# Fitting a minibinder to a Nostoc toprim domain protein

The surface this binder covers combines a strand rich in aromatic residues with neighboring helices that present nonpolar, polar and acidic side chains. It belongs to a toprim domain-containing protein from Nostoc, possibly represented here by a single domain.

Target sequence: MEYDQNTSTANGWFYLRLGGQPTDKVENVFLCSTPIDAMSAATYLISSCKGLPPTRTMLIVADDPNNLPMEFLKSFNRVVVAFNNDQQGNKAASAVLELLPIGKRLKTHNPDWSQELEAHLREEQQKLRQQDRGFSL

The minibinder has 63 residues, forming a short strand, two helices and a tail.

Starting sequence: SYRFVPGADLDADELRRLVLAYLEARKSGDPSAIEAAKEEILEALKEAAKGSAEPEPEPEASS

All structures and outcomes here are computed, with nothing measured in a lab. Each mutant is made from the best design so far, called the parent, and compared with it. Residues belong to the binder unless marked as the target's.

## The helical face and adjoining strand

What does p.Leu15Phe + p.Ile41Val do? Computed binding goes down. In the parent, Leu15 in the first helix rests on target Met39 and Ala42, while Ile41 in the second meets the same methionine. Enlarging one side chain and shortening the other may spoil their shared fit, but the mutant has no reliable pose to confirm this.

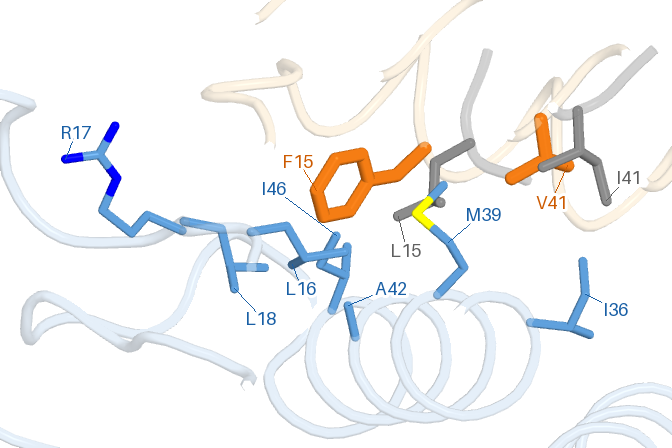
The p.Leu15Phe + p.Ile41Val sites, with old side chains gray, new ones orange, and target residues including Met39 and Ala42 blue. Here and below, any dashes link polar atoms that lie close in one sampled model; a bond that most other predictions lack is treated as absent in the text.

How does p.Gly7Trp + p.Arg16Gly + p.Lys27His fare? The predicted effect is negative. Gly7, in the strand, originally grazes target Tyr15 and Arg17. In the first helix, Arg16 lies against target Thr43 and Leu121, and Lys27 forms a salt bridge with target Glu118. The mutant's placement is uncertain, but lost packing, a weakened charge pair or tryptophan's bulk could each contribute.

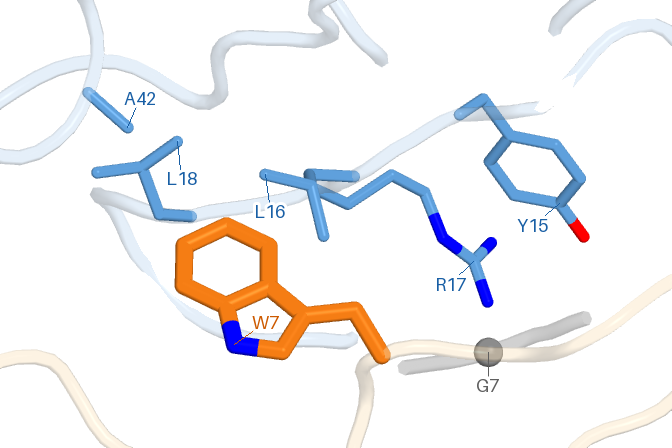
The p.Gly7Trp substitution laid onto the parent's pose, near target Tyr15, Leu16 and Arg17.

Does p.Val5Phe make a difference? Predicted affinity is about the same, and the parent stays. The binder shifts, yet either side chain at this strand position meets target Phe14, suggesting an even trade of nonpolar contacts.

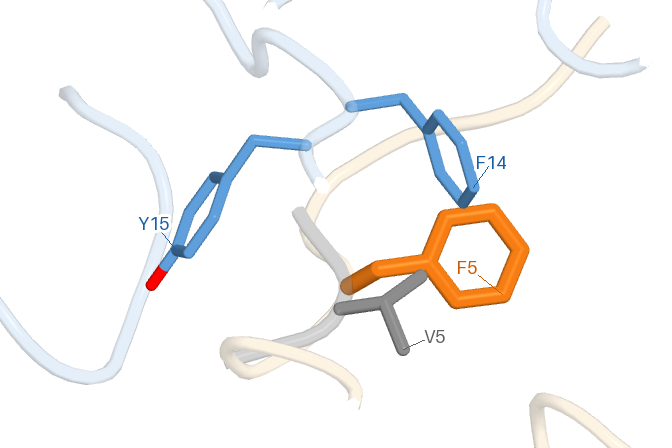
The p.Val5Phe site beside target Phe14 and Tyr15.

What follows from p.Val19Lys + p.Leu23Tyr + p.Glu54Asp? Computed binding goes down sharply. In the parent's first helix, Val19 sits on target Met39 and Ser40, and Leu23 on target Ser114 and Glu118. Glu54, in the tail, pairs with target Arg17. No dependable pose emerges, so a buried charge, a crowded ring and a shorter acidic reach are only possible causes.

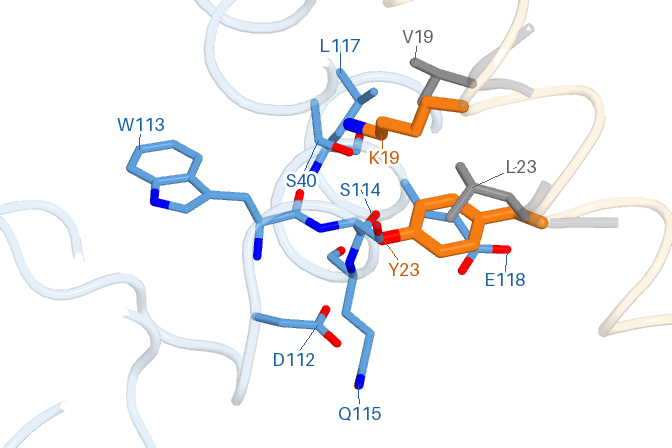
The p.Val19Lys + p.Leu23Tyr pair laid onto the parent's pose, near target Ser40, Ser114 and Glu118.

What about p.Phe4Tyr + p.Gly7Lys + p.Glu60Asn? The predicted effect is neutral, and none is kept. As the pose shifts, strand residue 4 trades target Gln5 and Trp13 for target Met58 and Phe72, retaining target Tyr15. Lys7 reaches target Phe14, while tail residue 60 has no lasting partner before or after. Gains and losses may cancel.

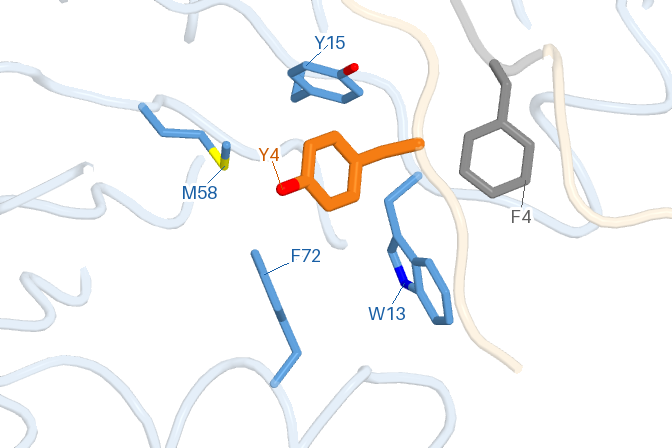
The p.Phe4Tyr site, with the parent laid onto the new pose, among target Trp13, Tyr15, Met58 and Phe72.

How does the complex respond to p.Gly7Asn + p.Val19Leu? The pair is predicted to destabilize it. Leucine stays nonpolar but may be too long for valine's place against target Met39 and Ser40. Asparagine also replaces a flexible glycine near target Tyr15, and without a trustworthy pose neither can be singled out.

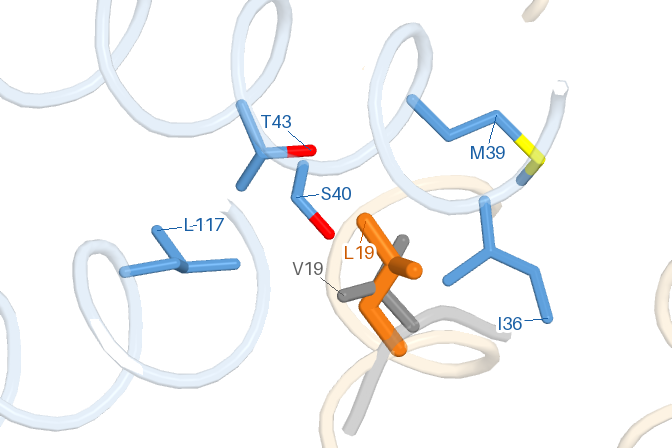
The p.Val19Leu site with target Met39, Ser40 and Thr43.

What happens with p.Leu15Phe + p.Leu23Phe? Predicted affinity is lower. The parent's leucines fit against the target's helices, one at target Met39 and Ala42, the other at target Ser114 and Glu118. Rigid rings may suit these spaces poorly, although their contacts cannot be assigned.

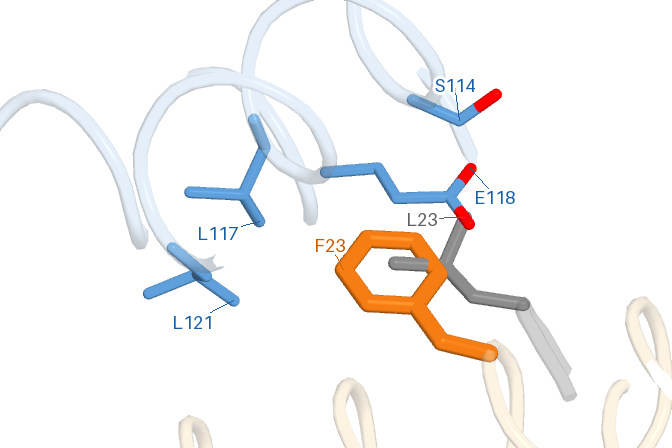
The p.Leu23Phe site facing target Ser114, Leu117, Glu118 and Leu121.

What does p.Phe4Tyr do alone? Computed binding holds roughly level, so the parent remains. Phenylalanine contacts target Gln5, Trp13 and Tyr15, whereas tyrosine keeps only the tryptophan. The other contacts appear dispensable here.

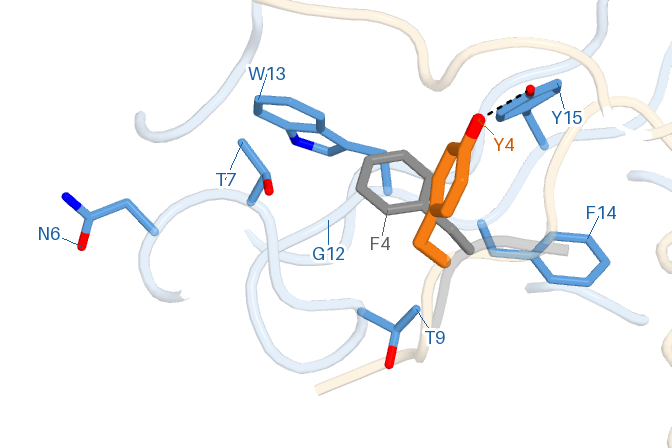
The p.Phe4Tyr site near target Trp13, Phe14 and Tyr15.

And p.Phe4Leu? Predicted affinity is essentially unchanged, and the substitution is set aside. The binder repositions, taking residue 4 from the target's aromatic strand to target Met58 and Phe72, while loop residue Asp9 gains a salt bridge with target Arg17. These contacts may compensate for the lost ring.

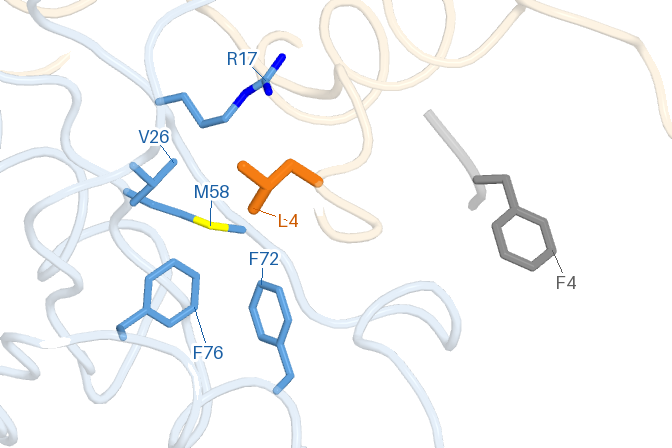
The p.Phe4Leu site, with the parent laid onto the new pose, near target Met58 and Phe72.

## The first helix and its surroundings

What comes of p.Leu20Trp + p.Tyr22Ile + p.Arg26Ser? The combination is computed to be unfavorable. In the parent's first helix, Leu20 skims target Leu121, Tyr22 covers target Ile36, and Arg26 pairs with target Asp112. Serine cannot supply that charge, and isoleucine lacks tyrosine's broad face. Either loss, or the added tryptophan, could matter, but the new arrangement is unresolved.

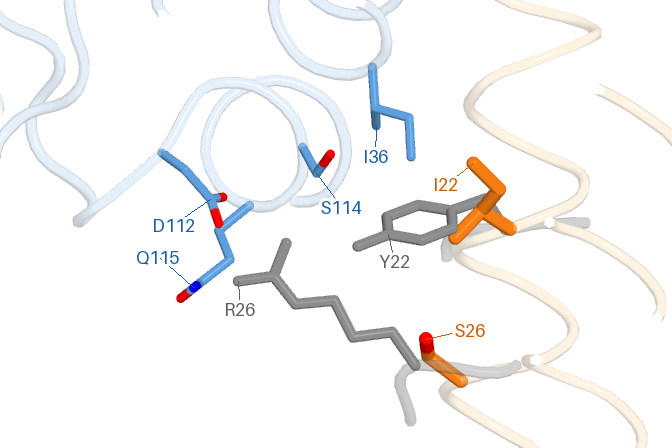
The p.Tyr22Ile + p.Arg26Ser pair laid onto the parent's pose, near target Ile36 and Asp112.

Where does p.Phe4Leu + p.Leu23His lead? Computed binding goes down. The mutant cannot be placed reliably, but p.Phe4Leu alone is neutral, so suspicion falls on His23. Its polar ring may be a poor replacement for leucine against target Ser114 and Glu118.

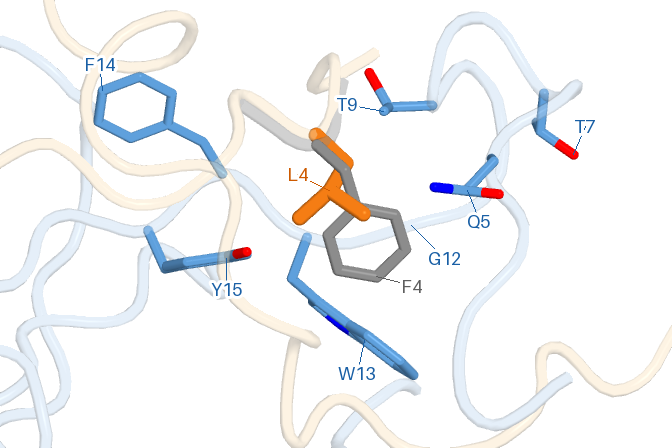
The p.Phe4Leu site beside target Gln5, Trp13 and Tyr15.

How does p.Leu10Phe + p.Val19Ala compare? Its predicted effect is negative. Leu10, in a loop, only brushes target Leu16 in the parent, while Val19 nestles against target Met39 and Ser40. The new contacts are uncertain. Mutants with lysine, leucine or alanine at 19 all fall behind, suggesting a preference for valine's shape, though each carries other substitutions.

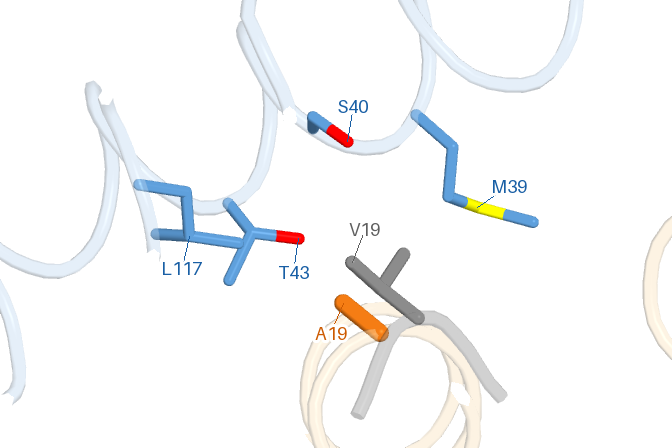
The p.Val19Ala site with target Met39, Ser40, Thr43 and Leu117.

## The strand edge and flanking helices

What is the effect of p.Arg3Lys + p.Val5Phe + p.Leu42Phe? Predicted affinity is higher, and this mutant becomes the parent. In the second helix, Phe42 reaches target Pro35, where leucine had no stable partner. The pose shifts and Asp9 settles against target Arg17. Loop residue 3 still makes only glancing contacts, and residue 5 leaves target Phe14 without finding a steady replacement. Aromatic rings often stack well on proline, making Phe42 a plausible contributor, but no mutant isolates it.

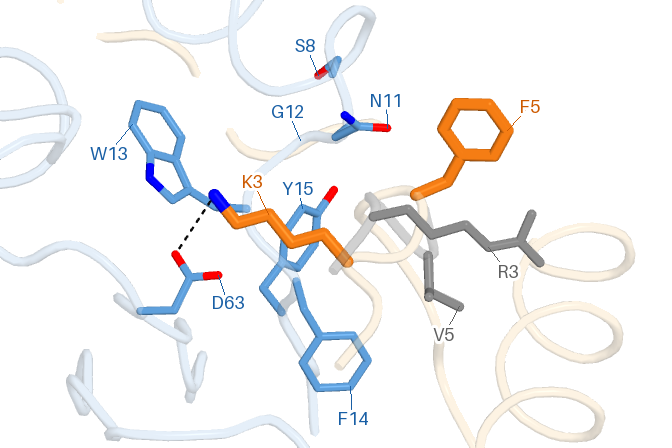
The p.Arg3Lys + p.Val5Phe sites near target Gly12, Trp13, Phe14 and Asp63.

What does p.Pro6Tyr do to this parent? It is predicted to stabilize the complex and is carried forward. Pro6 makes only light contact with target Tyr3 and Tyr15, whereas Tyr6 forms backbone hydrogen bonds with target Trp13 and Tyr15. In the shifted pose, Phe4 bonds to the backbone of target Asn11, and Lys3 and Phe5 lean on target Trp13. Proline lacks the amide hydrogen needed for regular strand pairing, so removing it may matter as much as adding tyrosine.

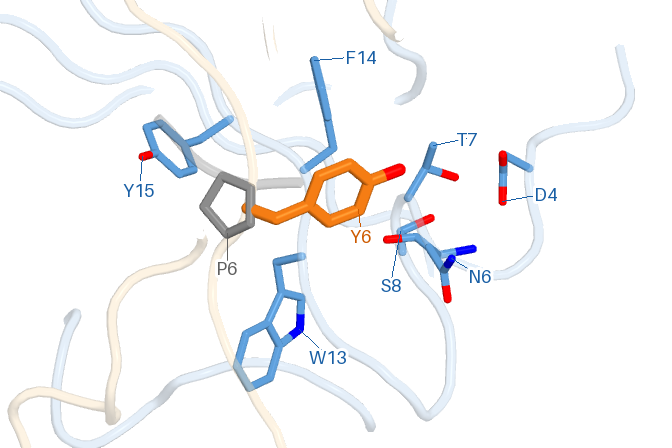
The p.Pro6Tyr site alongside target Trp13, Phe14 and Tyr15.

How does p.Leu23Phe behave by itself? Predicted affinity is far lower. The ring meets the same target residues as leucine, Ser114, Leu117 and Glu118, but Arg26 loses its salt bridge with target Asp112. Extra bulk may displace this end of the helix, which would fit the setbacks in every earlier mutant with a ring at 23.

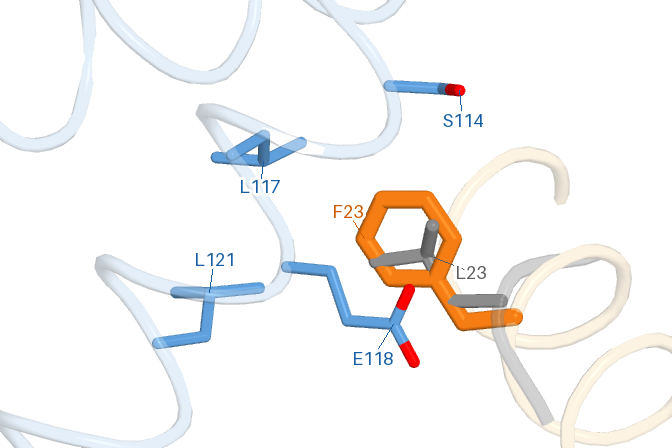
The p.Leu23Phe site among target Ser114, Leu117, Glu118 and Leu121.

What results from p.Tyr6Val + p.Lys38Tyr? The pair is computed to be unfavorable. Val6 loses the backbone bonds to target Trp13 and Tyr15, while residue 38 in the second helix stays on target Ile36. Phe42 leaves target Tyr3 and Pro35, and Arg26 exchanges its salt bridge for a hydrogen bond to target Ser114. Valine has an amide hydrogen, so tyrosine's side chain may also help hold the strand, although Tyr38 could share the blame.

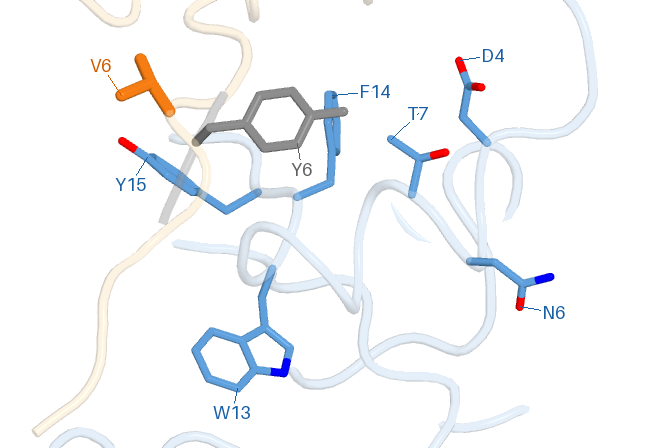
The p.Tyr6Val site next to target Trp13, Phe14 and Tyr15.

What does p.Phe4Leu + p.Gly7Lys bring? Computed binding goes up, and both are kept. Leu4 preserves the backbone bonds to target Asn11 and Trp13, though phenylalanine's packing on the asparagine disappears. Lys7 lies along target Tyr15, which glycine hardly reached, despite the nearby positive charge of target Arg17. Asp9 gains a hydrogen bond to that arginine's backbone, Leu10 meets target Met39, and Leu15 meets target Leu16, while Phe5 leaves target Met58. Both substitutions appeared in neutral mutants earlier, so their value may depend on each other or on the remodelled strand.

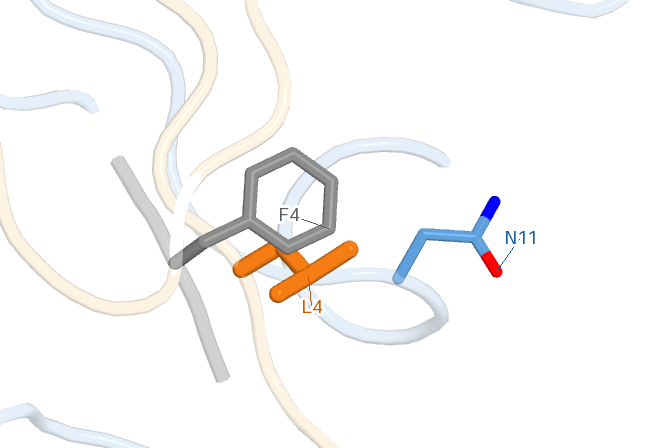
The p.Phe4Leu site beside target Asn11.

## The whole interface

The best design carries p.Arg3Lys + p.Phe4Leu + p.Val5Phe + p.Pro6Tyr + p.Gly7Lys + p.Leu42Phe. Its predicted affinity is far higher than the starting design's, and its interface is modelled with confidence.

Final sequence: SYKLFYKADLDADELRRLVLAYLEARKSGDPSAIEAAKEEIFEALKEAAKGSAEPEPEPEASS

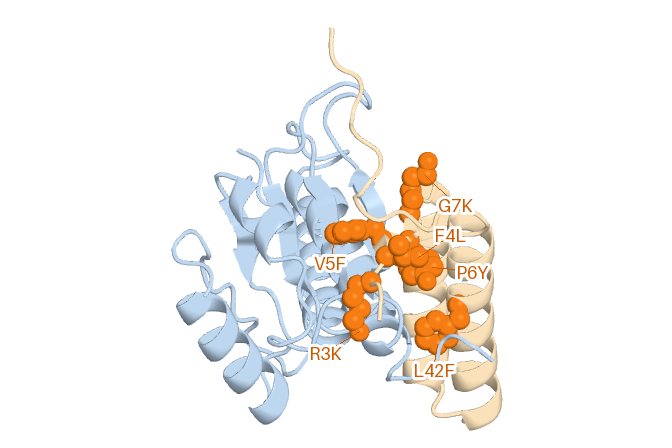
The final complex, with the target pale blue, the binder pale orange, and side chains that differ from the start as orange spheres.

The predictions favor a binder strand that pairs with the backbone of target Asn11, Trp13 and Tyr15 through positions 4, 6 and 8. Tyrosine is the preferred choice of those tried at 6, while position 4 needs no ring. In the best model, Phe5 sits among target Trp13, Tyr15, Pro69 and Phe72, the long Lys7 side chain lies on target Tyr15, and acidic Asp9 and Glu60 pair with target Arg17.

On the helices, they favor aliphatic side chains around target Met39, including Leu15, Val19 and Ile41, with aromatic Tyr22 on target Ile36 and Phe42 on target Pro35. Arg26 supplies a polar contact, ending on target Ser114, so its earlier salt bridge appears not to be essential. Most of these preferences come from combined substitutions and remain tentative, including the case against resizing positions 15 and 19. The clearest things to avoid, each tested by a single substitution, are proline at 6 and phenylalanine in place of Leu23.